User: The target is the small ribosomal subunit protein uS15 from Neorickettsia, and the binder is a nanobody. Each chain is numbered sequentially from its first residue.
Target: MVDEKAEVIKKFRTADNDTGSAFVQVALFTRRINNLTRHLQGFKKDYSSRLGLLKIISKRRRLLNYLAKNDCQGCKNLMEMLDIRK
Starting binder: QVQLVESGGGLVQAGGSLRLSCAVSGRTDELLAVGWFRQAPGKEREFVAGITLVTDKTYVADSAKGRFTISRDNAKNSVYLQMDSLKPEDTALYYCAAALVLNPYGFFEAGSYDYWGQGTQVTVSS

Predicted structure:
């Protein structure tokens, strides 16, 4: 099944760009990471959500590695925009 | 599915101030950025200021730096553009825009924004 987020990026961009899809996914994962982190501060024994958080962090790290290889400056700028450290 | 309504425009003397508001409604949970653009007669839309909705980081165009401030009120789903020290050159139709994408290059370009308001006129007299 085609990634709906990739199709949205293609729709309002003039050219197909895999890095564009990765930028969007990093932003969405960052939002979810922030929300889950906040949740777990209040629900420390929610082990299911903790596992989910670790999986999303790993997925975002893979995307950031991809971006760093393919568009180093764009990756650096996105990390600054999203306050991503490390 | 997202609607943007601008308000706060008007006629003001040079050196004056205005505060533009952008009320964002609908499926706002999918939005990643809000930007203010302006268009003077015979010119293309240009970026004025923008804010990321993930981290509330703000950016202001060089022509407006130090004079304009963008901010956000999550409780009211509103984004504001405070415009101080207005100049006749700031006269334009000001648009609020929202994007599903946070692309570090496209953040500053009108073509990367999915939803647009109708615009609010700002006129600065000398």
């Amino acid at each position: 099944m085609v990634d709906e987020k990739a199709e949205v990026i293609k729709k309002f961009r003039t050219a197909d760009n895999d890095t564009g899809s990765a930028f969007v996914q990093v932003a969405l994962f960052t939002r979810r990471i922030n929300n889950l982190t906040r949740h777990l501060q209040g629900f420390k024994k929610d082990y299911s959500s903790r596992l989910g958080l670790l999986k999303i962090i790993s997925k975002r790290r893979r995307l950031l590695n991809y971006l760093a290889k393919n568009d180093c400056q764009g990756c650096k700028n996105l990390m600054e925009m999203l306050d991503i450290r490390k | 599915q997202v609607q943007l309504v601008e308000s706060g425009g008007g006629l003001v003397q040079a050196g004056g101030s205005l505060r533009l508001s952008c009320a964002v409604s609908g499926r706002t949970d999918e939005l990643l950025a809000v930007g203010w653009f302006r268009q003077a007669p015979g010119k293309e839309r240009e970026f004025v200021a923008g804010i990321t909705l993930v981290t509330d980081k703000t950016y202001v165009a060089d022509s407006a730096k130090g004079r304009f401030t963008i901010s956000r009120d999550n409780a009211k789903n509103s984004v504001y553009l405070q415009m101080d020290s207005l100049k006749p050159e700031d006269t334009a139709l000001y648009y609020c825009a929202a994007a599903l994408v946070l692309n570090p290059y496209g953040f500053f370009e009108a073509g990367s924004y999915d939803y647009w308001g109708q615009g609010t006129q700002v006129t600065v007299s000398s």
Every structure and every binding outcome discussed here is computed, not measured.

User: Good or bad for binding: L32Y? Leu32 sits in the binder's CDR1 and packs against the target's Leu28.

Advisor: Good, by prediction: binding improves, and Tyr32 enters the running best. The new side chain packs on the target's Ala27 and Arg31, while the binder's Tyr59 loses its contact with Met81. A likely reason is that a larger aromatic ring covers both the apolar surface and the long arginine side chain.

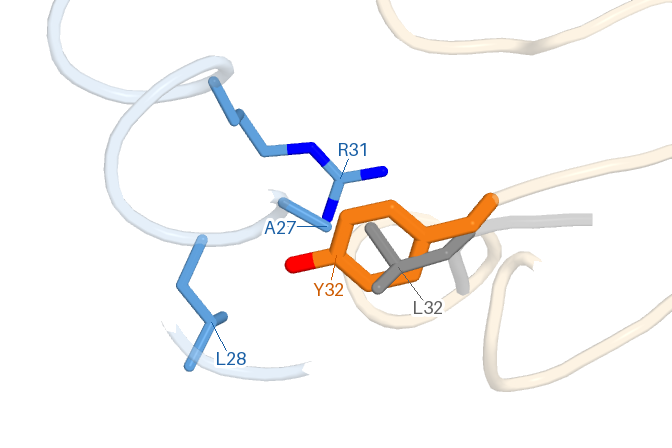
L32Y in close-up, with the old side chain gray, the new one orange, and the target's Ala27, Leu28 and Arg31 blue. Dashes in these pictures mark polar contacts in a single prediction; the text counts only contacts that most of the models share.

User: Is this binder improved by T52L? Thr52, in CDR2, only grazes the target's Met81.

Advisor: It appears not; predicted binding worsens greatly, so Thr52 stays. The model finds no reliable placement for the Leu52 version, which leaves no new contacts to interpret. Leucine is bulkier than threonine, and crowding may be the problem.

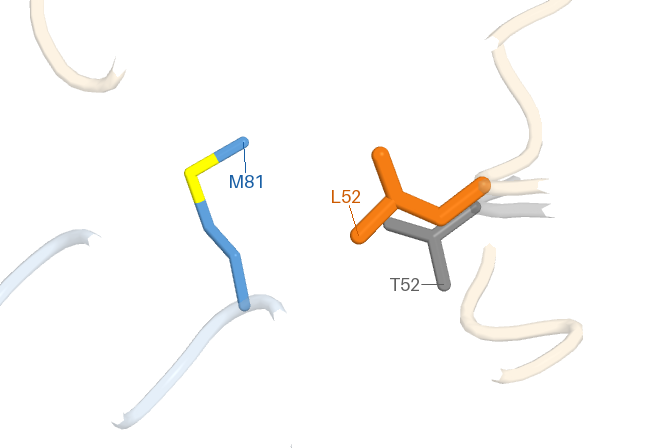
Close-up of T52L beside the target's Met81.

User: How would T55I change the binder's engagement with the target? Thr55 is also in CDR2. Its side chain hydrogen-bonds to the backbone of the target's Met81 and packs on Leu82.

Advisor: It is predicted to weaken engagement severely, and the running best keeps Thr55. Again the model cannot place the changed binder with confidence. Isoleucine has no hydroxyl, so it cannot make the hydrogen bond to Met81, which probably contributes to the loss.

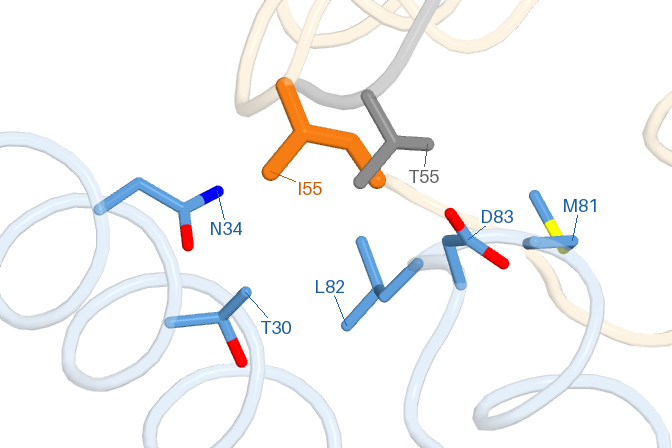
Close-up of T55I, with the target's Thr30, Asn34, Met81, Leu82 and Asp83.

User: Good or bad for binding: T55S? The residue being replaced is the same Thr55, with its hydrogen bond to Met81's backbone and its packing on Leu82.

Advisor: Good, according to the prediction: binding is better, and Ser55 joins the running best. Serine keeps both of threonine's contacts. Nearby, the binder's Thr52 now hydrogen-bonds to Met81's backbone and packs on that residue. Serine retains the hydroxyl in a smaller side chain, which may let the neighboring loop sit closer.

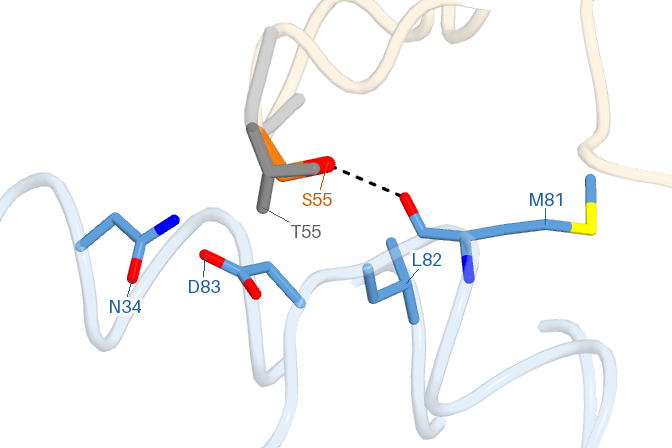
Close-up of T55S, with the target's Asn34, Met81, Leu82 and Asp83.

User: Is this binder improved by L102I? Leu102 lies in CDR3 and packs on the target's Met81 and Leu82.

Advisor: It appears not; binding is predicted to worsen, and Leu102 is kept. Ile102 still touches Met81 and Leu82 and adds Ala27 and Leu78, so the contact list does not explain the loss. The two side chains are equally greasy but differently branched, so shape may matter here.

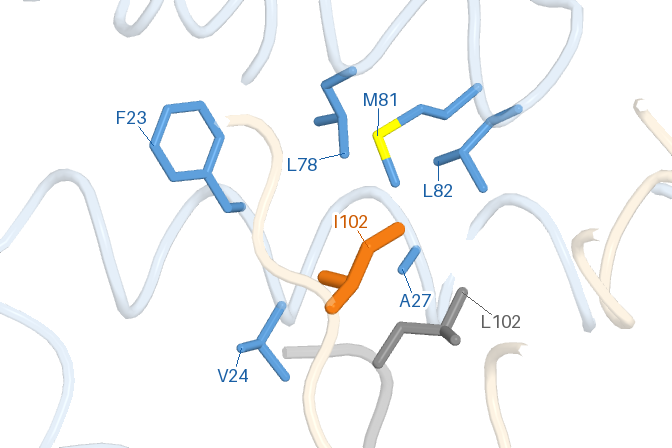
Close-up of L102I, with the target's Phe23, Val24, Ala27, Leu78, Met81 and Leu82.

User: How would L102V change the binder's engagement with the target? It starts from the same Leu102, packed on Met81 and Leu82.

Advisor: It is expected to weaken engagement, so the running best is unchanged. The binder shifts on the target: Val102 packs on Val24 instead, and the binder's Asn103 and Pro104 lose Phe12. Tyr59 gains a hydrogen bond to Met81's backbone, but that does not make up the difference. Valine is shorter than leucine and probably fills this apolar site less well.

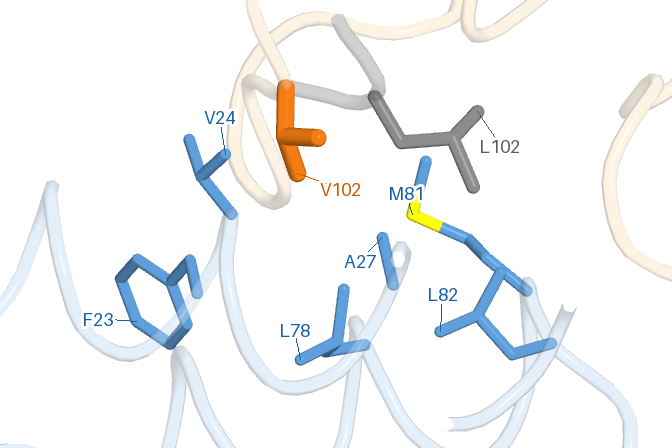
Close-up of L102V, with the target's Phe23, Val24, Ala27, Leu78, Met81 and Leu82.

User: Good or bad for binding: Y105H? Tyr105, in CDR3, hydrogen-bonds to the target's Asp71 and to the backbone of Gly74, and packs on Asp71, Gln73 and Gly74.

Advisor: Good, as modelled: binding improves, and His105 is carried forward. Histidine keeps the hydrogen bond to Asp71 and all the packing, but gives up the one to Gly74. It is smaller than tyrosine and can carry a positive charge, which could suit the acidic Asp71.

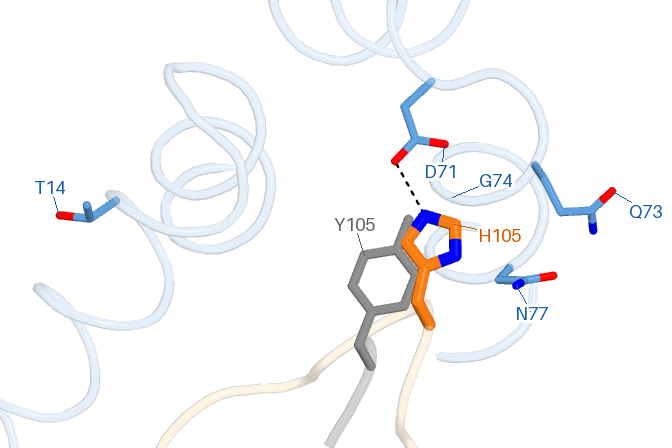
Close-up of Y105H, with the target's Thr14, Asp71, Gln73, Gly74 and Asn77.

User: Is this binder improved by Y32L? This restores the starting leucine in CDR1, where Tyr32 now packs on the target's Ala27 and Arg31.

Advisor: It appears not; predicted binding worsens greatly, and Tyr32 stays. Leu32 has only slight contact with Ala27 and Arg31. Elsewhere the binder gains contacts: Leu100 packs on Glu4, Tyr115 hydrogen-bonds to Glu4, and Asp114 forms a salt bridge with Lys11. These do not offset the change, and losing the aromatic ring's coverage is a plausible cause.

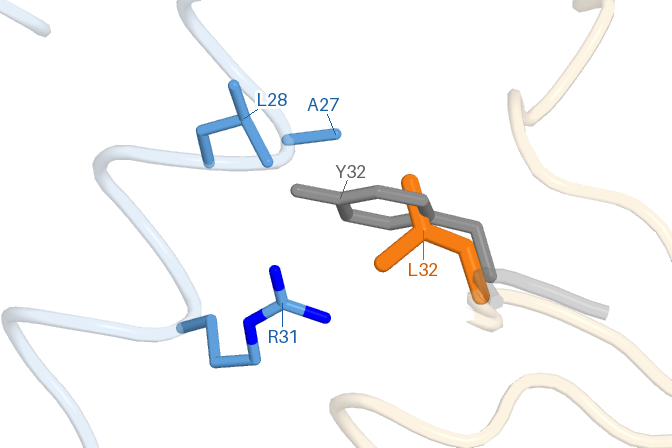
Close-up of Y32L, with the target's Ala27, Leu28 and Arg31.

User: How would Y59R and V101Y together change the binder's engagement with the target? Tyr59, in CDR2, packs on the target's Met81; Val101, in CDR3, packs on Ile9.

Advisor: The pair is predicted to weaken engagement severely, and neither substitution is kept. The model offers no trustworthy placement for either new side chain. One puts a charge where an aromatic ring met apolar Met81, and the other puts bulk where a small side chain sat. Either could be at fault, and this round cannot separate them.

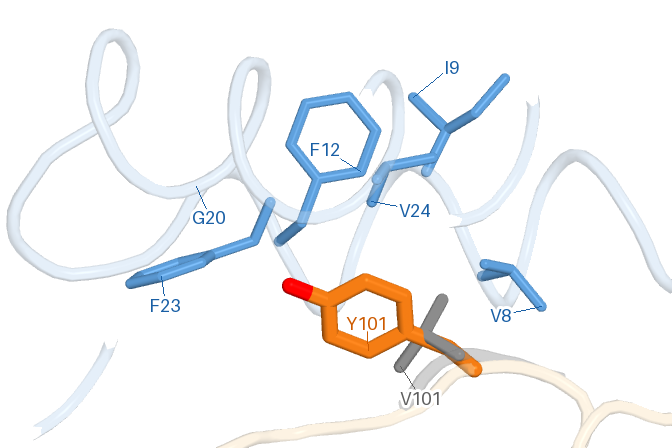
Close-up of V101Y, with the target's Val8, Ile9, Phe12, Gly20, Phe23 and Val24.

User: Good or bad for binding: T52V with G111S? Thr52 now hydrogen-bonds to Met81's backbone and packs on Met81. Gly111, in CDR3, has no steady contact with the target.

Advisor: Good, by prediction: the pair improves binding, and both Val52 and Ser111 enter the running best. Val52 keeps the packing on Met81 but loses the hydrogen bond, while Ser111 still has no steady contact. The binder's Tyr59 gains a hydrogen bond to Glu80 and packs on it. Valine is close to threonine in size and suits an apolar neighbor, but the gain cannot be assigned to either substitution.

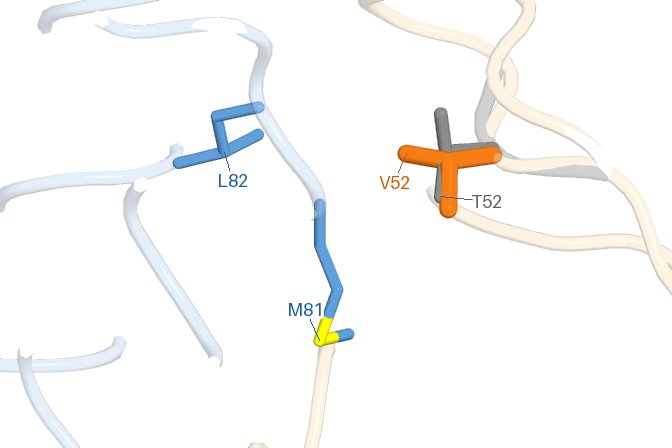
Close-up of T52V, with the target's Met81 and Leu82.

User: Is this binder improved by Y32L, now that the background has changed? Tyr32 currently packs on the target's Ala27, Leu28 and Arg31.

Advisor: It appears not; binding is again predicted to worsen, and Tyr32 remains. Leu32 makes only faint contact with Ala27 and Arg31. The backbone hydrogen bond from the binder's Leu31 to Arg31 disappears, as do Tyr59's contacts with Glu80. The binder's Glu30 also ends up near the target's Glu4, a pairing of like charges. Leucine's smaller reach is a likely part of the loss.

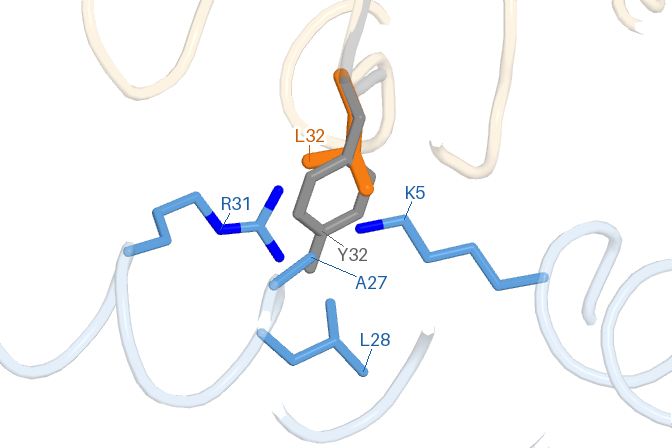
Close-up of Y32L in the later background, with the target's Lys5, Ala27, Leu28 and Arg31.

User: How would Y32L and V101T together change the binder's engagement with the target? Tyr32 packs on Ala27, Leu28 and Arg31, and Val101 packs on Phe12 and Val24.

Advisor: The pair is predicted to leave engagement about unchanged, so the running best stands. Leu32 packs only on Ala27, while Thr101 keeps both of valine's contacts. Pro104 gains Asn77, but Leu31 loses its hydrogen bond to Arg31, and Lys57 and Tyr59 lose their polar links to Glu80. The contacts do not show why this pair fares better than Y32L alone.

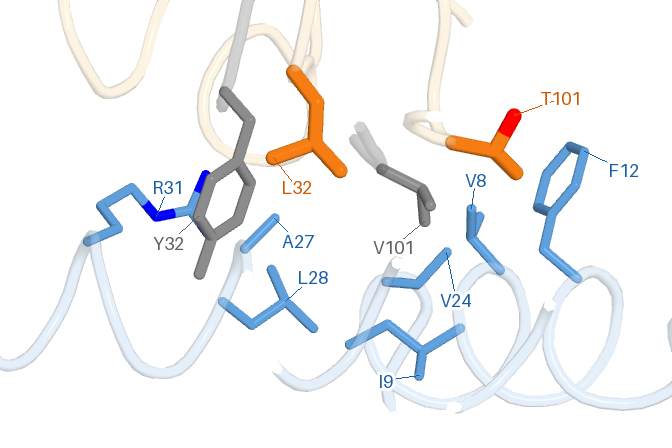
Close-up of Y32L and V101T, with the target's Val8, Ile9, Phe12, Val24, Ala27, Leu28 and Arg31.

User: Good or bad for binding: V101T by itself? Val101 packs on the target's Phe12 and Val24.

Advisor: Neither good nor bad, by prediction: binding is about the same, and Val101 stays. Thr101 keeps Val24 but loses Phe12. The two side chains are similar in size, which may be why the swap is tolerated.

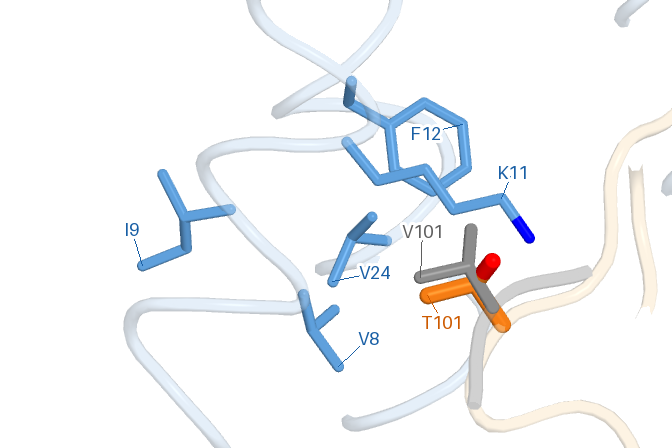
Close-up of V101T, with the target's Val8, Ile9, Lys11, Phe12 and Val24.

User: Is this binder improved by L102I in the current background? Leu102 now packs on the target's Leu78, Met81 and Leu82.

Advisor: It appears not; predicted binding worsens, as it did before, and Leu102 is retained. Ile102 holds the same three contacts, and Pro104 gains Asn77. However, Lys57 loses its salt bridge with Glu80, and Tyr59 loses its contacts there. Leucine's shape may simply fit better, though the direct contacts do not show it.

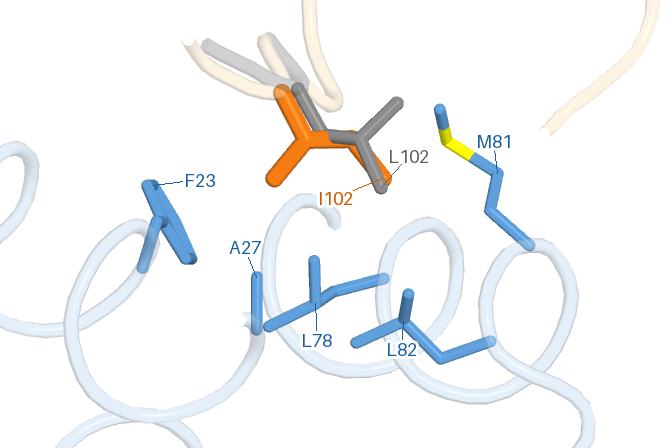
Close-up of L102I in the later background, with the target's Phe23, Ala27, Leu78, Met81 and Leu82.

User: How would V54K change the binder's engagement with the target? Val54, in CDR2, packs on Thr30, Arg31 and Leu82, and its backbone hydrogen-bonds to Asn34.

Advisor: It is predicted to weaken engagement severely, and Val54 stays. No dependable placement emerges for the Lys54 version. Lysine brings a positive charge close to the target's Arg31, also positive, so repulsion is a reasonable suspect.

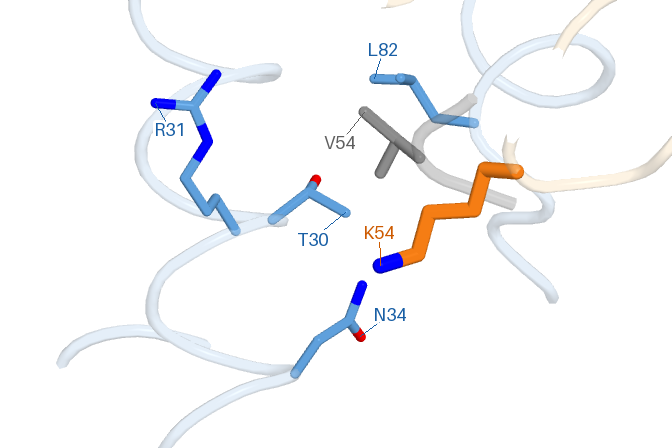
Close-up of V54K, with the target's Thr30, Arg31, Asn34 and Leu82.

User: Good or bad for binding: P104W? Pro104, in CDR3, packs on Phe23, Gly74 and Leu78, and its backbone hydrogen-bonds to Asn77.

Advisor: Bad, and by a wide margin in the prediction; the running best keeps Pro104. The model cannot settle on a position for the Trp104 version. Tryptophan is far larger than proline and probably does not fit in the same space.

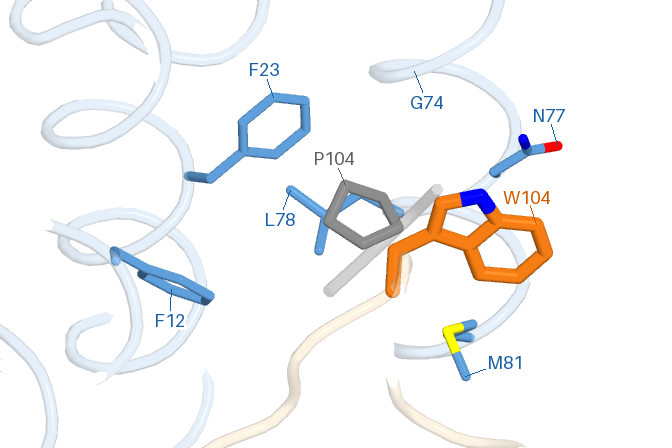
Close-up of P104W, with the target's Phe12, Phe23, Gly74, Asn77, Leu78 and Met81.

User: Is this binder improved by L31E? Leu31 is in CDR1, and its backbone hydrogen-bonds to the target's Arg31.

Advisor: It appears not; binding is predicted to worsen, and Leu31 stays. Glu31 hardly meets Arg31, despite their opposite charges, and the backbone hydrogen bond is gone. Lys57 and Tyr59 also lose their contacts with Glu80. The missing hydrogen bond probably costs more than the added charge returns.

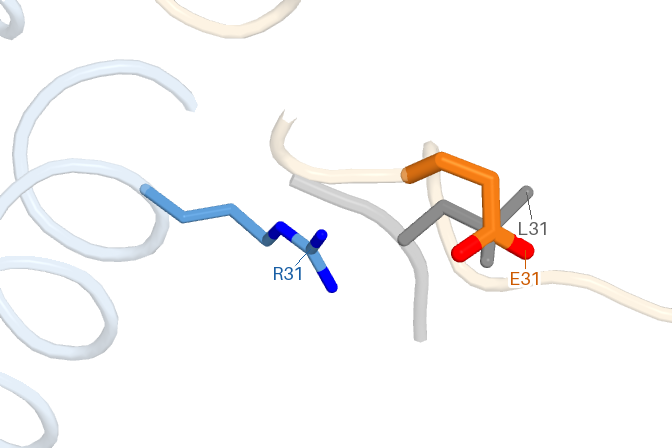
Close-up of L31E beside the target's Arg31.

User: How would Y32W change the binder's engagement with the target? Tyr32 packs on Ala27, Leu28 and Arg31.

Advisor: It is expected to weaken engagement, so Tyr32 remains. Trp32 touches the same three residues, and the binder's Asp114 gains a salt bridge with Lys11. Against that, Val54 loses Leu82 and Tyr59 loses Glu80. Tryptophan's extra bulk may disturb the neighboring contacts.

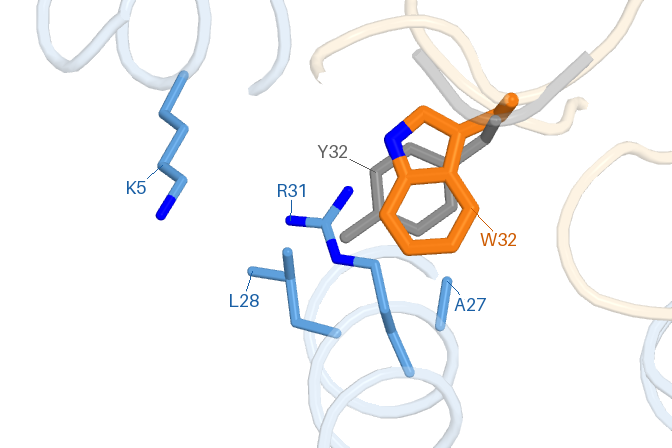
Close-up of Y32W, with the target's Lys5, Ala27, Leu28 and Arg31.

User: Good or bad for binding: F107W? Phe107, in CDR3, packs on the target's Met81.

Advisor: Bad, with a large predicted loss, and Phe107 stays. Trp107 still packs on Met81, but Tyr59 loses its hydrogen bond to Glu80. Tryptophan's greater size may be a poor fit, although these contacts hardly account for so large a drop.

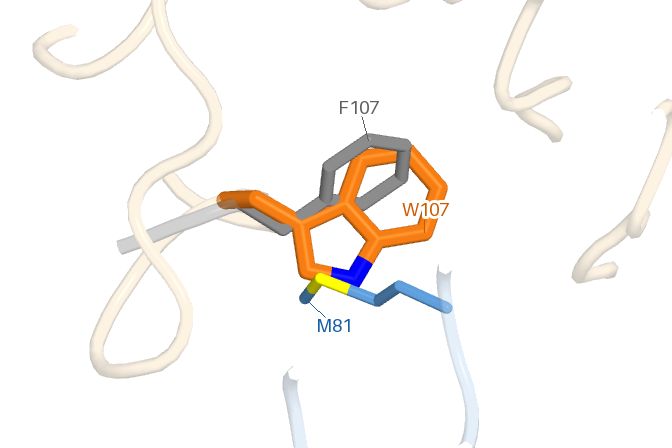
Close-up of F107W beside the target's Met81.

User: Which design is the overall best, and how does it compare with the start?

Advisor: It is the running best from the T52V and G111S round, which also carries L32Y, T55S and Y105H. Its predicted binding is far better than the starting design's, and its interface is modelled with confidence.
Final binder: QVQLVESGGGLVQAGGSLRLSCAVSGRTDELYAVGWFRQAPGKEREFVAGIVLVSDKTYVADSAKGRFTISRDNAKNSVYLQMDSLKPEDTALYYCAAALVLNPHGFFEASSYDYWGQGTQVTVSS

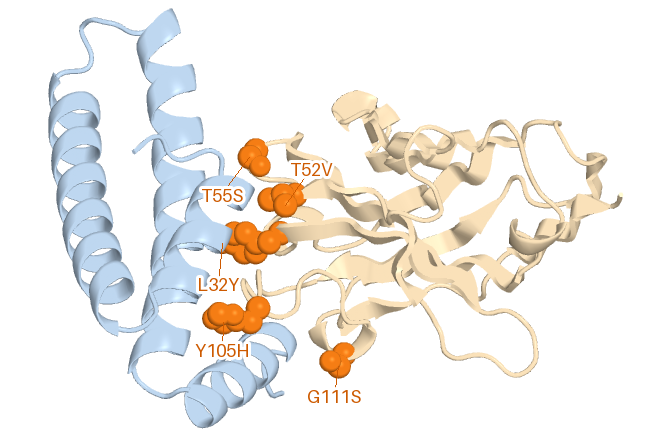
The whole final complex, with the target pale blue, the binder pale orange, and the side chains that differ from the start shown as orange spheres.

User: What does this target want from a binder?

Advisor: The predictions favor a mostly apolar surface with a few well-placed polar contacts.

In CDR1, they favor tyrosine at 32, over Ala27, Leu28 and Arg31. Tryptophan does worse, and so does leucine alone, though leucine paired with V101T comes out even. Leu31 is best left in place, with its backbone hydrogen bond to Arg31.

In CDR2, position 55 needs a small side chain with a hydroxyl to reach Met81's backbone: serine beats threonine, and isoleucine fails. Position 54 favors apolar valine over lysine near Arg31. Position 52 accepts valine but not bulkier leucine, though valine's benefit was seen only together with G111S. Lys57 and Tyr59 both engage Glu80 in the final model, but neither was tested alone.

In CDR3, leucine at 102 is favored over isoleucine and valine against Leu78, Met81 and Leu82. Position 101 takes valine or threonine equally well. Pro104 and Phe107 should not become tryptophan, and histidine at 105 suits Asp71.

What to avoid, then, is extra bulk in tight spots, positive charge beside Arg31, and the loss of the hydroxyl at 55.